# Fitting a minibinder to a loop-rich face of NapF

A surface built largely from loops poses a particular chemical problem: its greasy side chains lie among charged groups and exposed backbone, and a binder must cover the former without stranding the latter. Such was the site on the ferredoxin-type protein NapF from an unclassified Ruegeria, approached here with a 90-residue helical minibinder. All structures and binding changes below were computed, and none was observed experimentally.

Target sequence: MSAARFATSSRRSVLTGRGAVIRPPWSTEASVMEKCTSCGDCVAACPEAILVPGPGRTPVVDFRQGECTFCGRCAETCAEAVFTDVSERPWTLVASIDPGCMMTSGISCQLCRDSCEEQALRLDFTQRPVGRIVIKAEACTGCGACLATCPVDAITLSPNETANV

Starting binder: SELSDEEMVERAFEILREYPAFRRHYRLFREFRNSEEFRRGERRLFRYFRRYGDRLSFYEKLFILYMYVRKEAFRFFRRHGISYEELEIR

This is the structural model for those sequences.
Amino acid sequence: MSAARFATSSRRSVLTGRGAVIRPPWSTEASVMEKCTSCGDCVAACPEAILVPGPGRTPVVDFRQGECTFCGRCAETCAEAVFTDVSERPWTLVASIDPGCMMTSGISCQLCRDSCEEQALRLDFTQRPVGRIVIKAEACTGCGACLATCPVDAITLSPNETANV
Amino acid sequence: SELSDEEMVERAFEILREYPAFRRHYRLFREFRNSEEFRRGERRLFRYFRRYGDRLSFYEKLFILYMYVRKEAFRFFRRHGISYEELEIR
Repeated sequence: MSAARFATSSRRSVLTGRGAVIRPPWSTEASVMEKCTSCGDCVAACPEAILVPGPGRTPVVDFRQGECTFCGRCAETCAEAVFTDVSERPWTLVASIDPGCMMTSGISCQLCRDSCEEQALRLDFTQRPVGRIVIKAEACTGCGACLATCPVDAITLSPNETANV
Repeated sequence: SELSDEEMVERAFEILREYPAFRRHYRLFREFRNSEEFRRGERRLFRYFRRYGDRLSFYEKLFILYMYVRKEAFRFFRRHGISYEELEIR
């Protein structure tokens, strides 16, 4: 068992894994807590099935089930003012690569880089033993495709907090 | 002595069927083998190997394939009601 799965995951699944829950694109913790009626329409509408009921049956993202394609159906179906305009930035999520990555152990795996349509992942040849994948945060959309593809679950998504100041 | 793509897949499934949850739910494991979910993942992975495989040894490819198929199998089982706890993952 990789240390990343034990160290970064809580003893509880979706609710307490890495502290705060991840809200759907174009929503925030504040908009959900203030406006969501827990109707479940966005959960049912997600074609990738990555939205699940969270605390109080409010929606959360579970990237273990897939990736966000930014299709906007969650925002489109919501009868409340939970979601902003889908032309706006969907969230501040950015990927990070944990030490459990195969490249740390000498296997030159680049599956995550190959899967990234935004080309936010690059190979840094200077890192031992076989290089490292590094992330251009400004290019990352937070879609979760790289997380879904990683064979050893060494990728996490978290808000880029510097975007809030 | 290298295996064909199909033989590598068969080798990965031989190893995976010894995983406790897959043995306990062998019918579902066989359904996964024949599922579109598996075929989609298989196509993605072998496309990757064709593009980048020259930098990987045979054993590295087999390990990547094994871990990838295992992850897809876990996802398939989750969709069919098998809990994370029963799969022994967190």

In the starting model, binder helix 4 lay against target Q110, L111 and D114. Helix 5 ran from target M102 and I107 to the stretch from L147 to D153, and helix 6 reached target R64. Each candidate carried one substitution in the parent sequence, meaning the best design at that point.

## 1. F63->M

F63->M was predicted to strengthen binding to the target. On helix 5, the phenylalanine had rested against target M102 and I107, whereas methionine kept only I107. Nearby, binder E60 gained a hydrogen bond to the backbone of target S108, and binder I64 reached target C109. The flexible side chain may have let its neighbors settle closer in this setting. This candidate became the parent sequence.

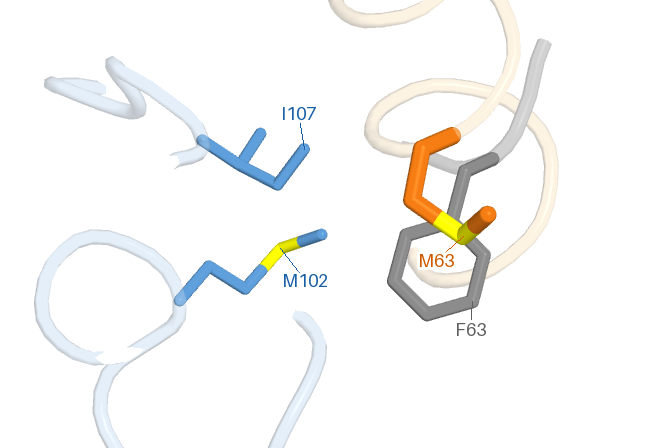
F63->M beside target M102 and I107, with the old side chain gray, the new one orange and target residues blue. These views use one predicted model apiece and draw its polar contacts as dashes; some don't hold up in repeat predictions, and the text doesn't count them.

## 2. I64->L

Next to the parent sequence, the I64->L candidate was predicted to bind less well. Isoleucine at this helix 5 position touched target M102, I107 and C109; leucine lost I107. Since the two are isomers, the difference probably lay in shape, with the beta branch better suited to this patch. I64 stayed.

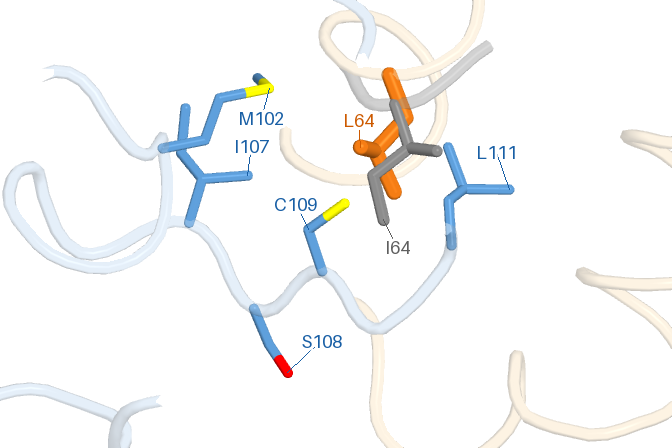
I64->L with target M102, I107, S108, C109 and L111.

## 3. R44->K

The R44->K candidate came out as neither a stronger nor a weaker binder in the model. Arginine on helix 4 had only grazed target S115 and T149. Lysine kept the positive charge and hydrogen-bonded to T149, but binder Y68 lost its contact with that same threonine. The changes may have cancelled, and the substitution was not kept.

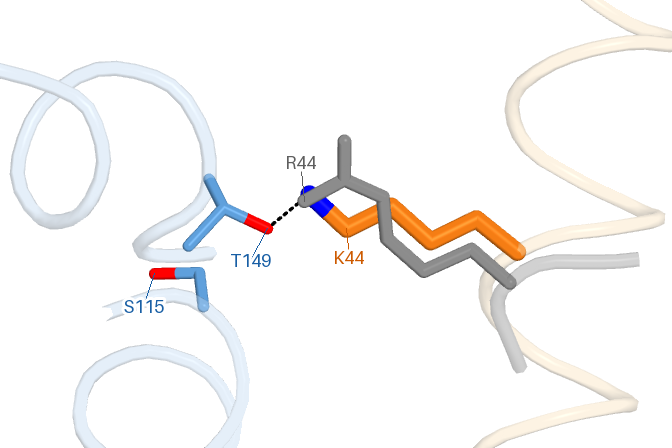
R44->K near target S115 and T149.

## 4. Y48->W

Once Y48->W was made, the binder was expected to grip the target more loosely. The helix 4 tyrosine had lain against target Q110, L111 and D114 while hydrogen-bonding to the Q110 backbone. Tryptophan kept the packing and added C109, but lost the hydrogen bond, and binder E60 lost its own to the S108 backbone. A new bond from binder R79 to the target Q65 backbone apparently could not compensate. Y48 was retained.

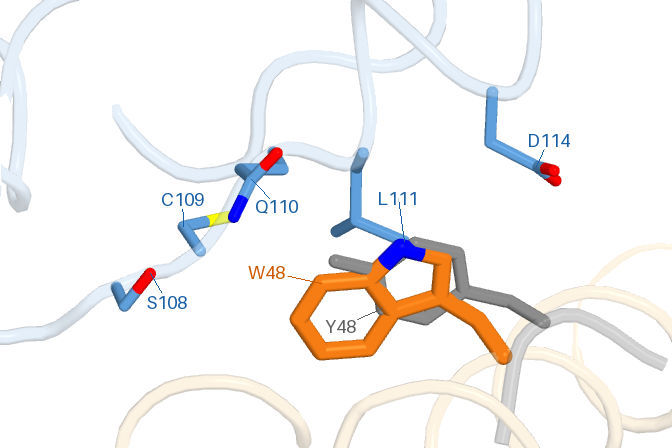
Y48->W among target S108, C109, Q110, L111 and D114.

## 5. E60->I

E60->I, placed in the parent sequence, shifted predicted binding sharply for the worse. This helix 5 glutamate had leaned on target I107 and hydrogen-bonded to the S108 backbone. With isoleucine, the complex could not be modelled reliably, so its contacts were unknown. Isoleucine has no side-chain group able to make that bond, which plausibly explained the loss. E60 stayed.

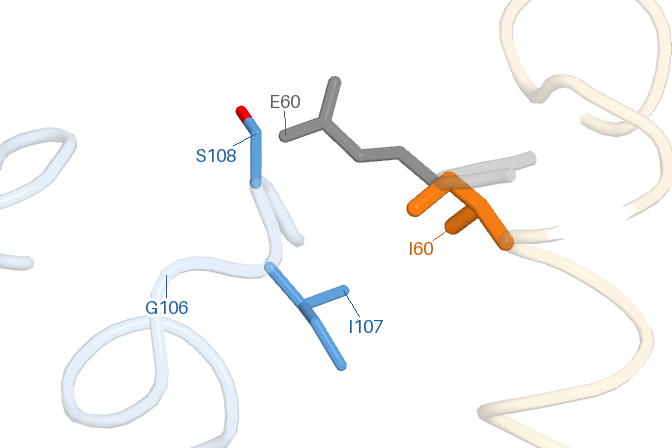
E60->I beside target G106, I107 and S108.

## 6. M67->Y

Following M67->Y, computed binding was greatly enhanced. Methionine on helix 5 had touched target P151 and V152. Tyrosine kept both, added F6 and M102, and hydrogen-bonded to the backbone of R5 and F6. Binder I15 and L62 also picked up target M1, and binder Y68 exchanged T149 for L111, though I64 lost M102. A ring tipped with a hydroxyl seemed well suited to bridging the hydrophobic patch and the target's N-terminal segment. This became the parent sequence.

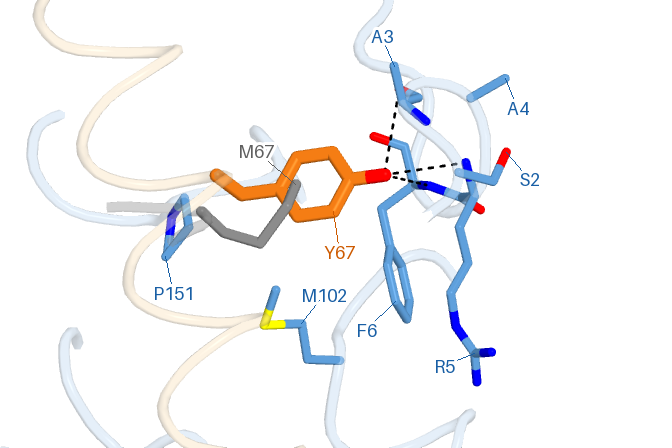
M67->Y with target S2, A3, A4, R5, F6, M102 and P151.

## 7. F58->H

F58->H left predicted binding essentially unchanged. Neither ring at this helix 5 position made a lasting contact with the target, so the added polarity presumably had nothing there to act on. The parent sequence stood.

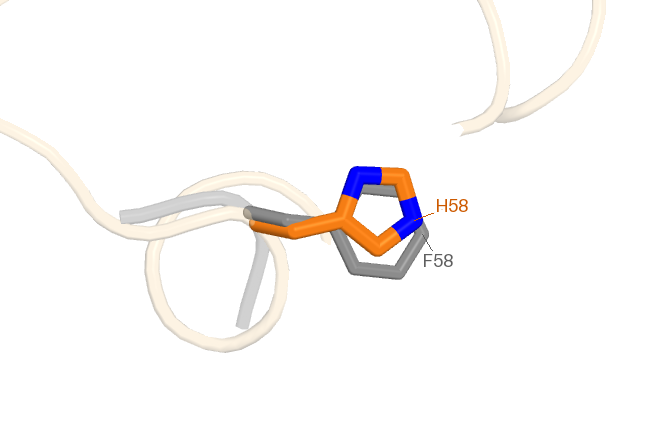
F58->H, with no target residue near enough to be drawn.

## 8. M63->F

Compared with the parent sequence, the M63->F candidate bound about equally well in the model. Methionine now touched target F6 and I107; the restored phenylalanine touched M102 and I107. Binder Y67 lost its packing against F6, and I15 and L62 let go of target M1. Methionine's earlier advantage thus seemed to depend on context, having faded with Y67 one helical turn away. M63 remained.

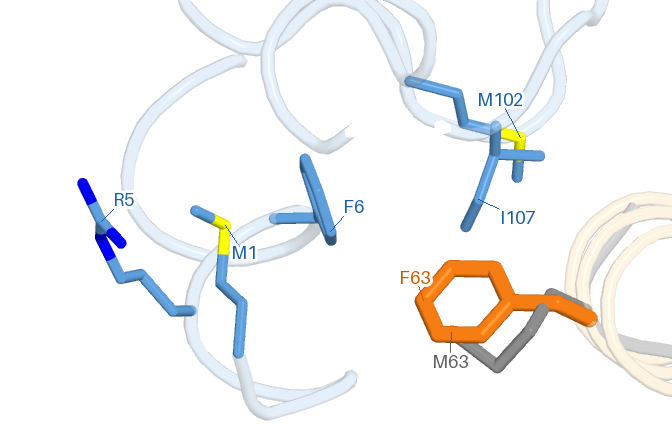
M63->F with target M1, R5, F6, M102 and I107.

## 9. R70->I

The R70->I candidate was, by prediction, much the weaker binder. Arginine on helix 5 had merely brushed target F6 and T8, and isoleucine made no persistent contact. Binder Y68 lost target L111 and P151, and I15 lost M1. The arginine's own contacts did not explain so large an effect; its charge or its influence on the helix may have mattered. R70 was kept.

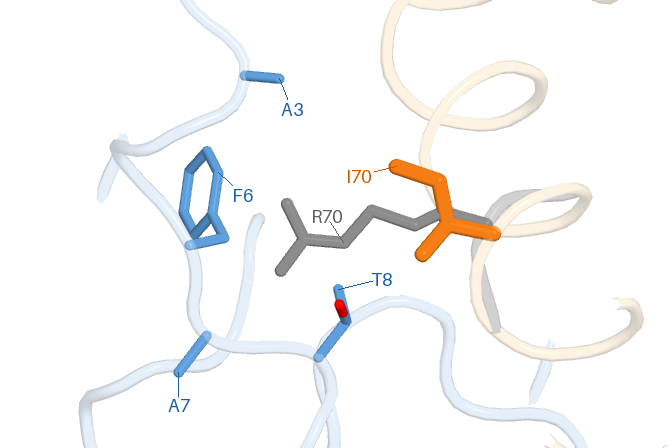
R70->I near target A3, F6, A7 and T8.

## 10. Y84->M

With Y84->M in place, the modelled grip on the target loosened. The helix 6 tyrosine had nestled against target S10, V14 and R64 and hydrogen-bonded to D62. Methionine, lacking both ring and hydroxyl, only skimmed R64. Binder R75 also lost its bond to the target Q65 backbone, and the I15 and L62 contacts with M1 disappeared. Y84 stayed.

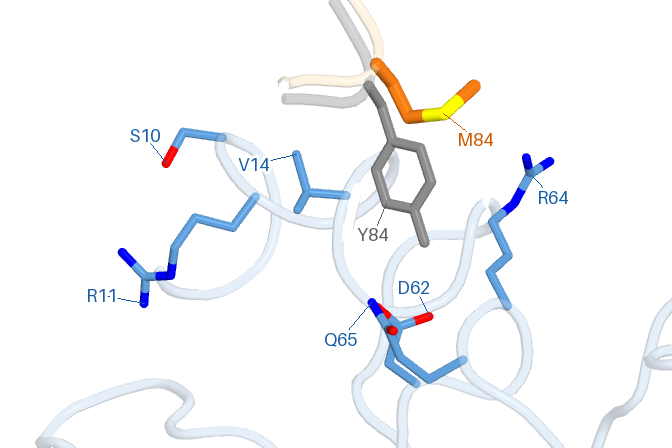
Y84->M among target S10, R11, V14, D62, R64 and Q65.

## 11. M63->S

M63->S left predicted binding about where it was. Serine gave up methionine's packing against target F6 and I107, making only glancing contact with M102 and I107. Binder Y52 gained a hydrogen bond to target D114 and I64 regained M102, while R75 and R79 lost their bonds to the Q65 backbone. In this background, position 63 apparently needed little bulk. The parent sequence was unchanged.

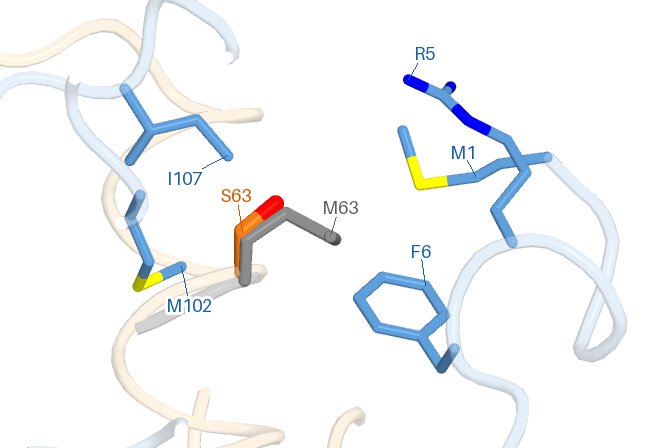
M63->S with target M1, R5, F6, M102 and I107.

## 12. Y48->S

After Y48->S, computed binding was greatly reduced. Serine hydrogen-bonded to target D114 but surrendered the ring's packing against Q110, L111 and D114. Binder Y52 took over bonding to the Q110 backbone, and I64 reached L111, without rescuing the candidate. Together with the tryptophan result, this suggested that the position needed both an aromatic surface and a well-placed hydroxyl. Y48 was retained.

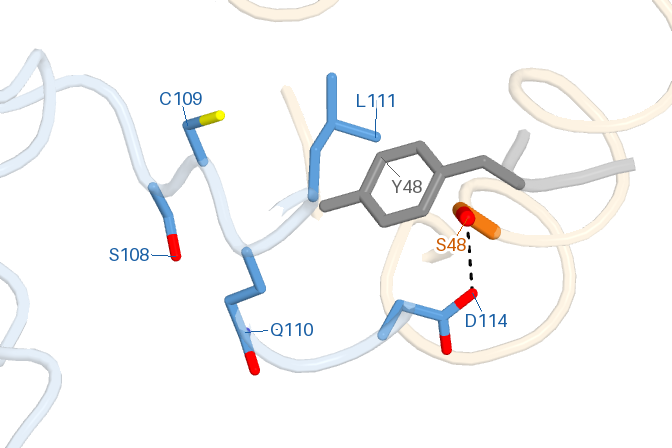
Y48->S among target S108, C109, Q110, L111 and D114.

## 13. Y84->R

Y84->R weakened binding in the prediction. Arginine might in principle have paired with target D62, but it held no stable contact, forfeiting that hydrogen bond and the packing against S10, V14 and R64. Contacts shifted elsewhere too, with binder K71 losing its packing against target A148. Repulsion from target R11 and R64 was possible, but neutral methionine had also fared worse, making loss of the phenol ring the simpler explanation. Y84 stayed.

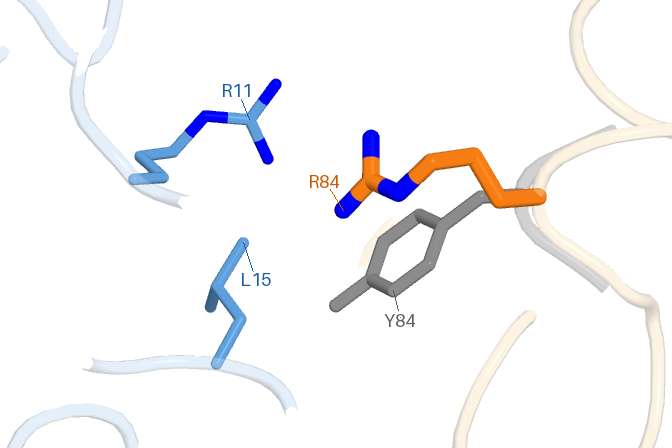
Y84->R near target R11 and L15, with the old binder superimposed on the new pose.

## 14. L56->I

Set against the parent sequence, the L56->I candidate was predicted to bind about as well. In the loop between helices 4 and 5, either isomer rested on target S108, suggesting that branching mattered little here. Binder I15 and L62 lost target M1, and R75 its bond to Q65, at no evident cost. L56 was kept.

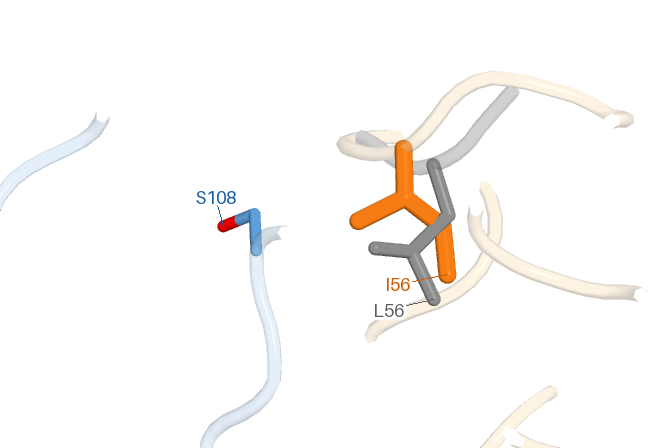
L56->I beside target S108.

## 15. L62->I

The L62->I candidate was computed to be neither stronger nor weaker. Leucine on helix 5 had touched target M1, and isoleucine found no regular partner. A contact with the very end of a chain, which is often mobile, was probably worth little. The substitution was not adopted.

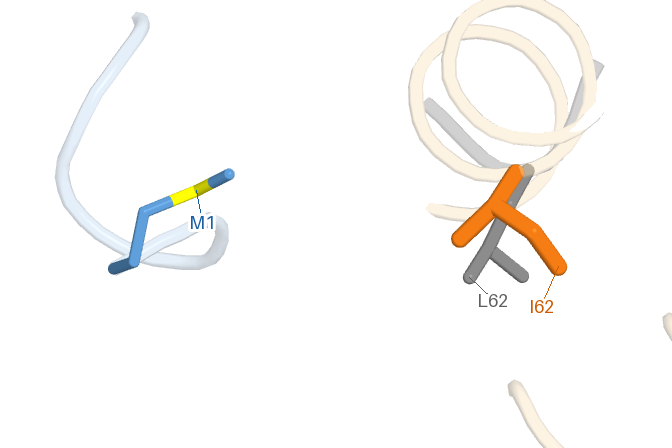
L62->I near target M1.

## 16. L56->W

Once L56->W was made, the binder was expected to hold the target far more loosely. Tryptophan replaced leucine's packing against target S108 with a hydrogen bond to its backbone. Binder R51 lost its salt bridge to target D114, and I15 and L62 lost M1, although I64 regained M102. Since isoleucine had been tolerated, the indole's bulk was the likely problem, perhaps displacing helix 4. L56 remained.

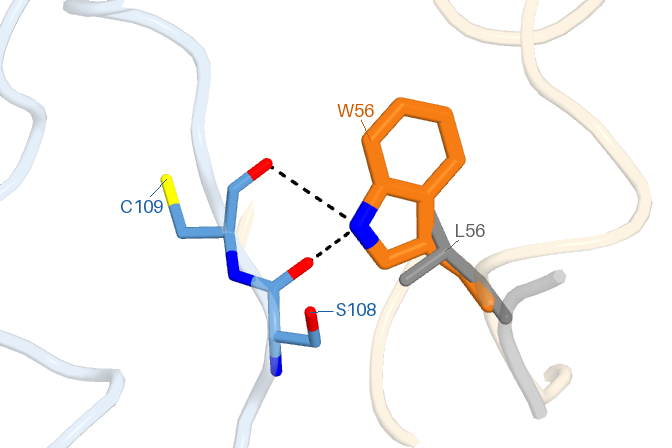
L56->W beside target S108 and C109.

## What this target wants from a binder

The best design was candidate 6, carrying F63->M and M67->Y. Its interface was modelled with confidence, and it was predicted to bind far better than the starting binder.

Final binder: SELSDEEMVERAFEILREYPAFRRHYRLFREFRNSEEFRRGERRLFRYFRRYGDRLSFYEKLMILYYYVRKEAFRFFRRHGISYEELEIR

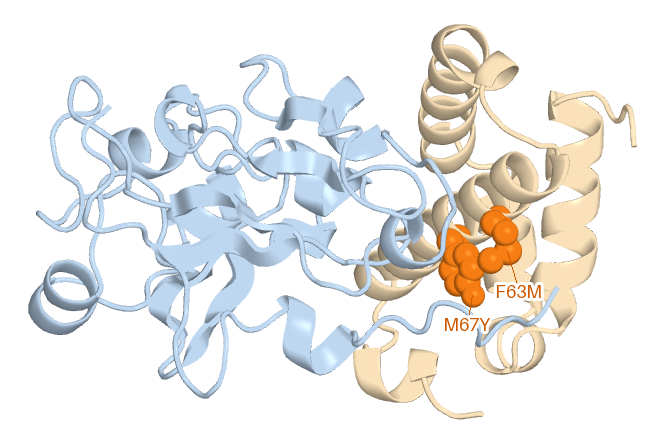
The final complex, with the target pale blue, the binder pale orange and the side chains changed from the start as orange spheres.

Above all, the predictions favored tyrosines that combined packing with a hydrogen bond: binder Y48 at target Q110, L111 and D114; Y67 between F6 and the M102/P151/V152 patch; and Y84 at S10, V14, R64 and D62. Along the target loop from I107 to C109, they favored glutamate at binder position 60, isoleucine at 64 and a medium-sized aliphatic side chain at 56. Arginine was strongly preferred to isoleucine at 70, for unclear reasons.

Binder R51 and K71 formed salt bridges to target D114 and D153, and K71, R75 and R79 bonded to target backbone, but none of these was tested by substitution. Positions 44, 58 and 62 tolerated the changes tried, as did 63 once Y67 was present.

The predictions argued against replacing those tyrosines, putting isoleucine in place of the charged residues at 60 or 70, and crowding position 56. A new hydrogen bond was no guarantee of improvement when it came at the expense of an existing fit.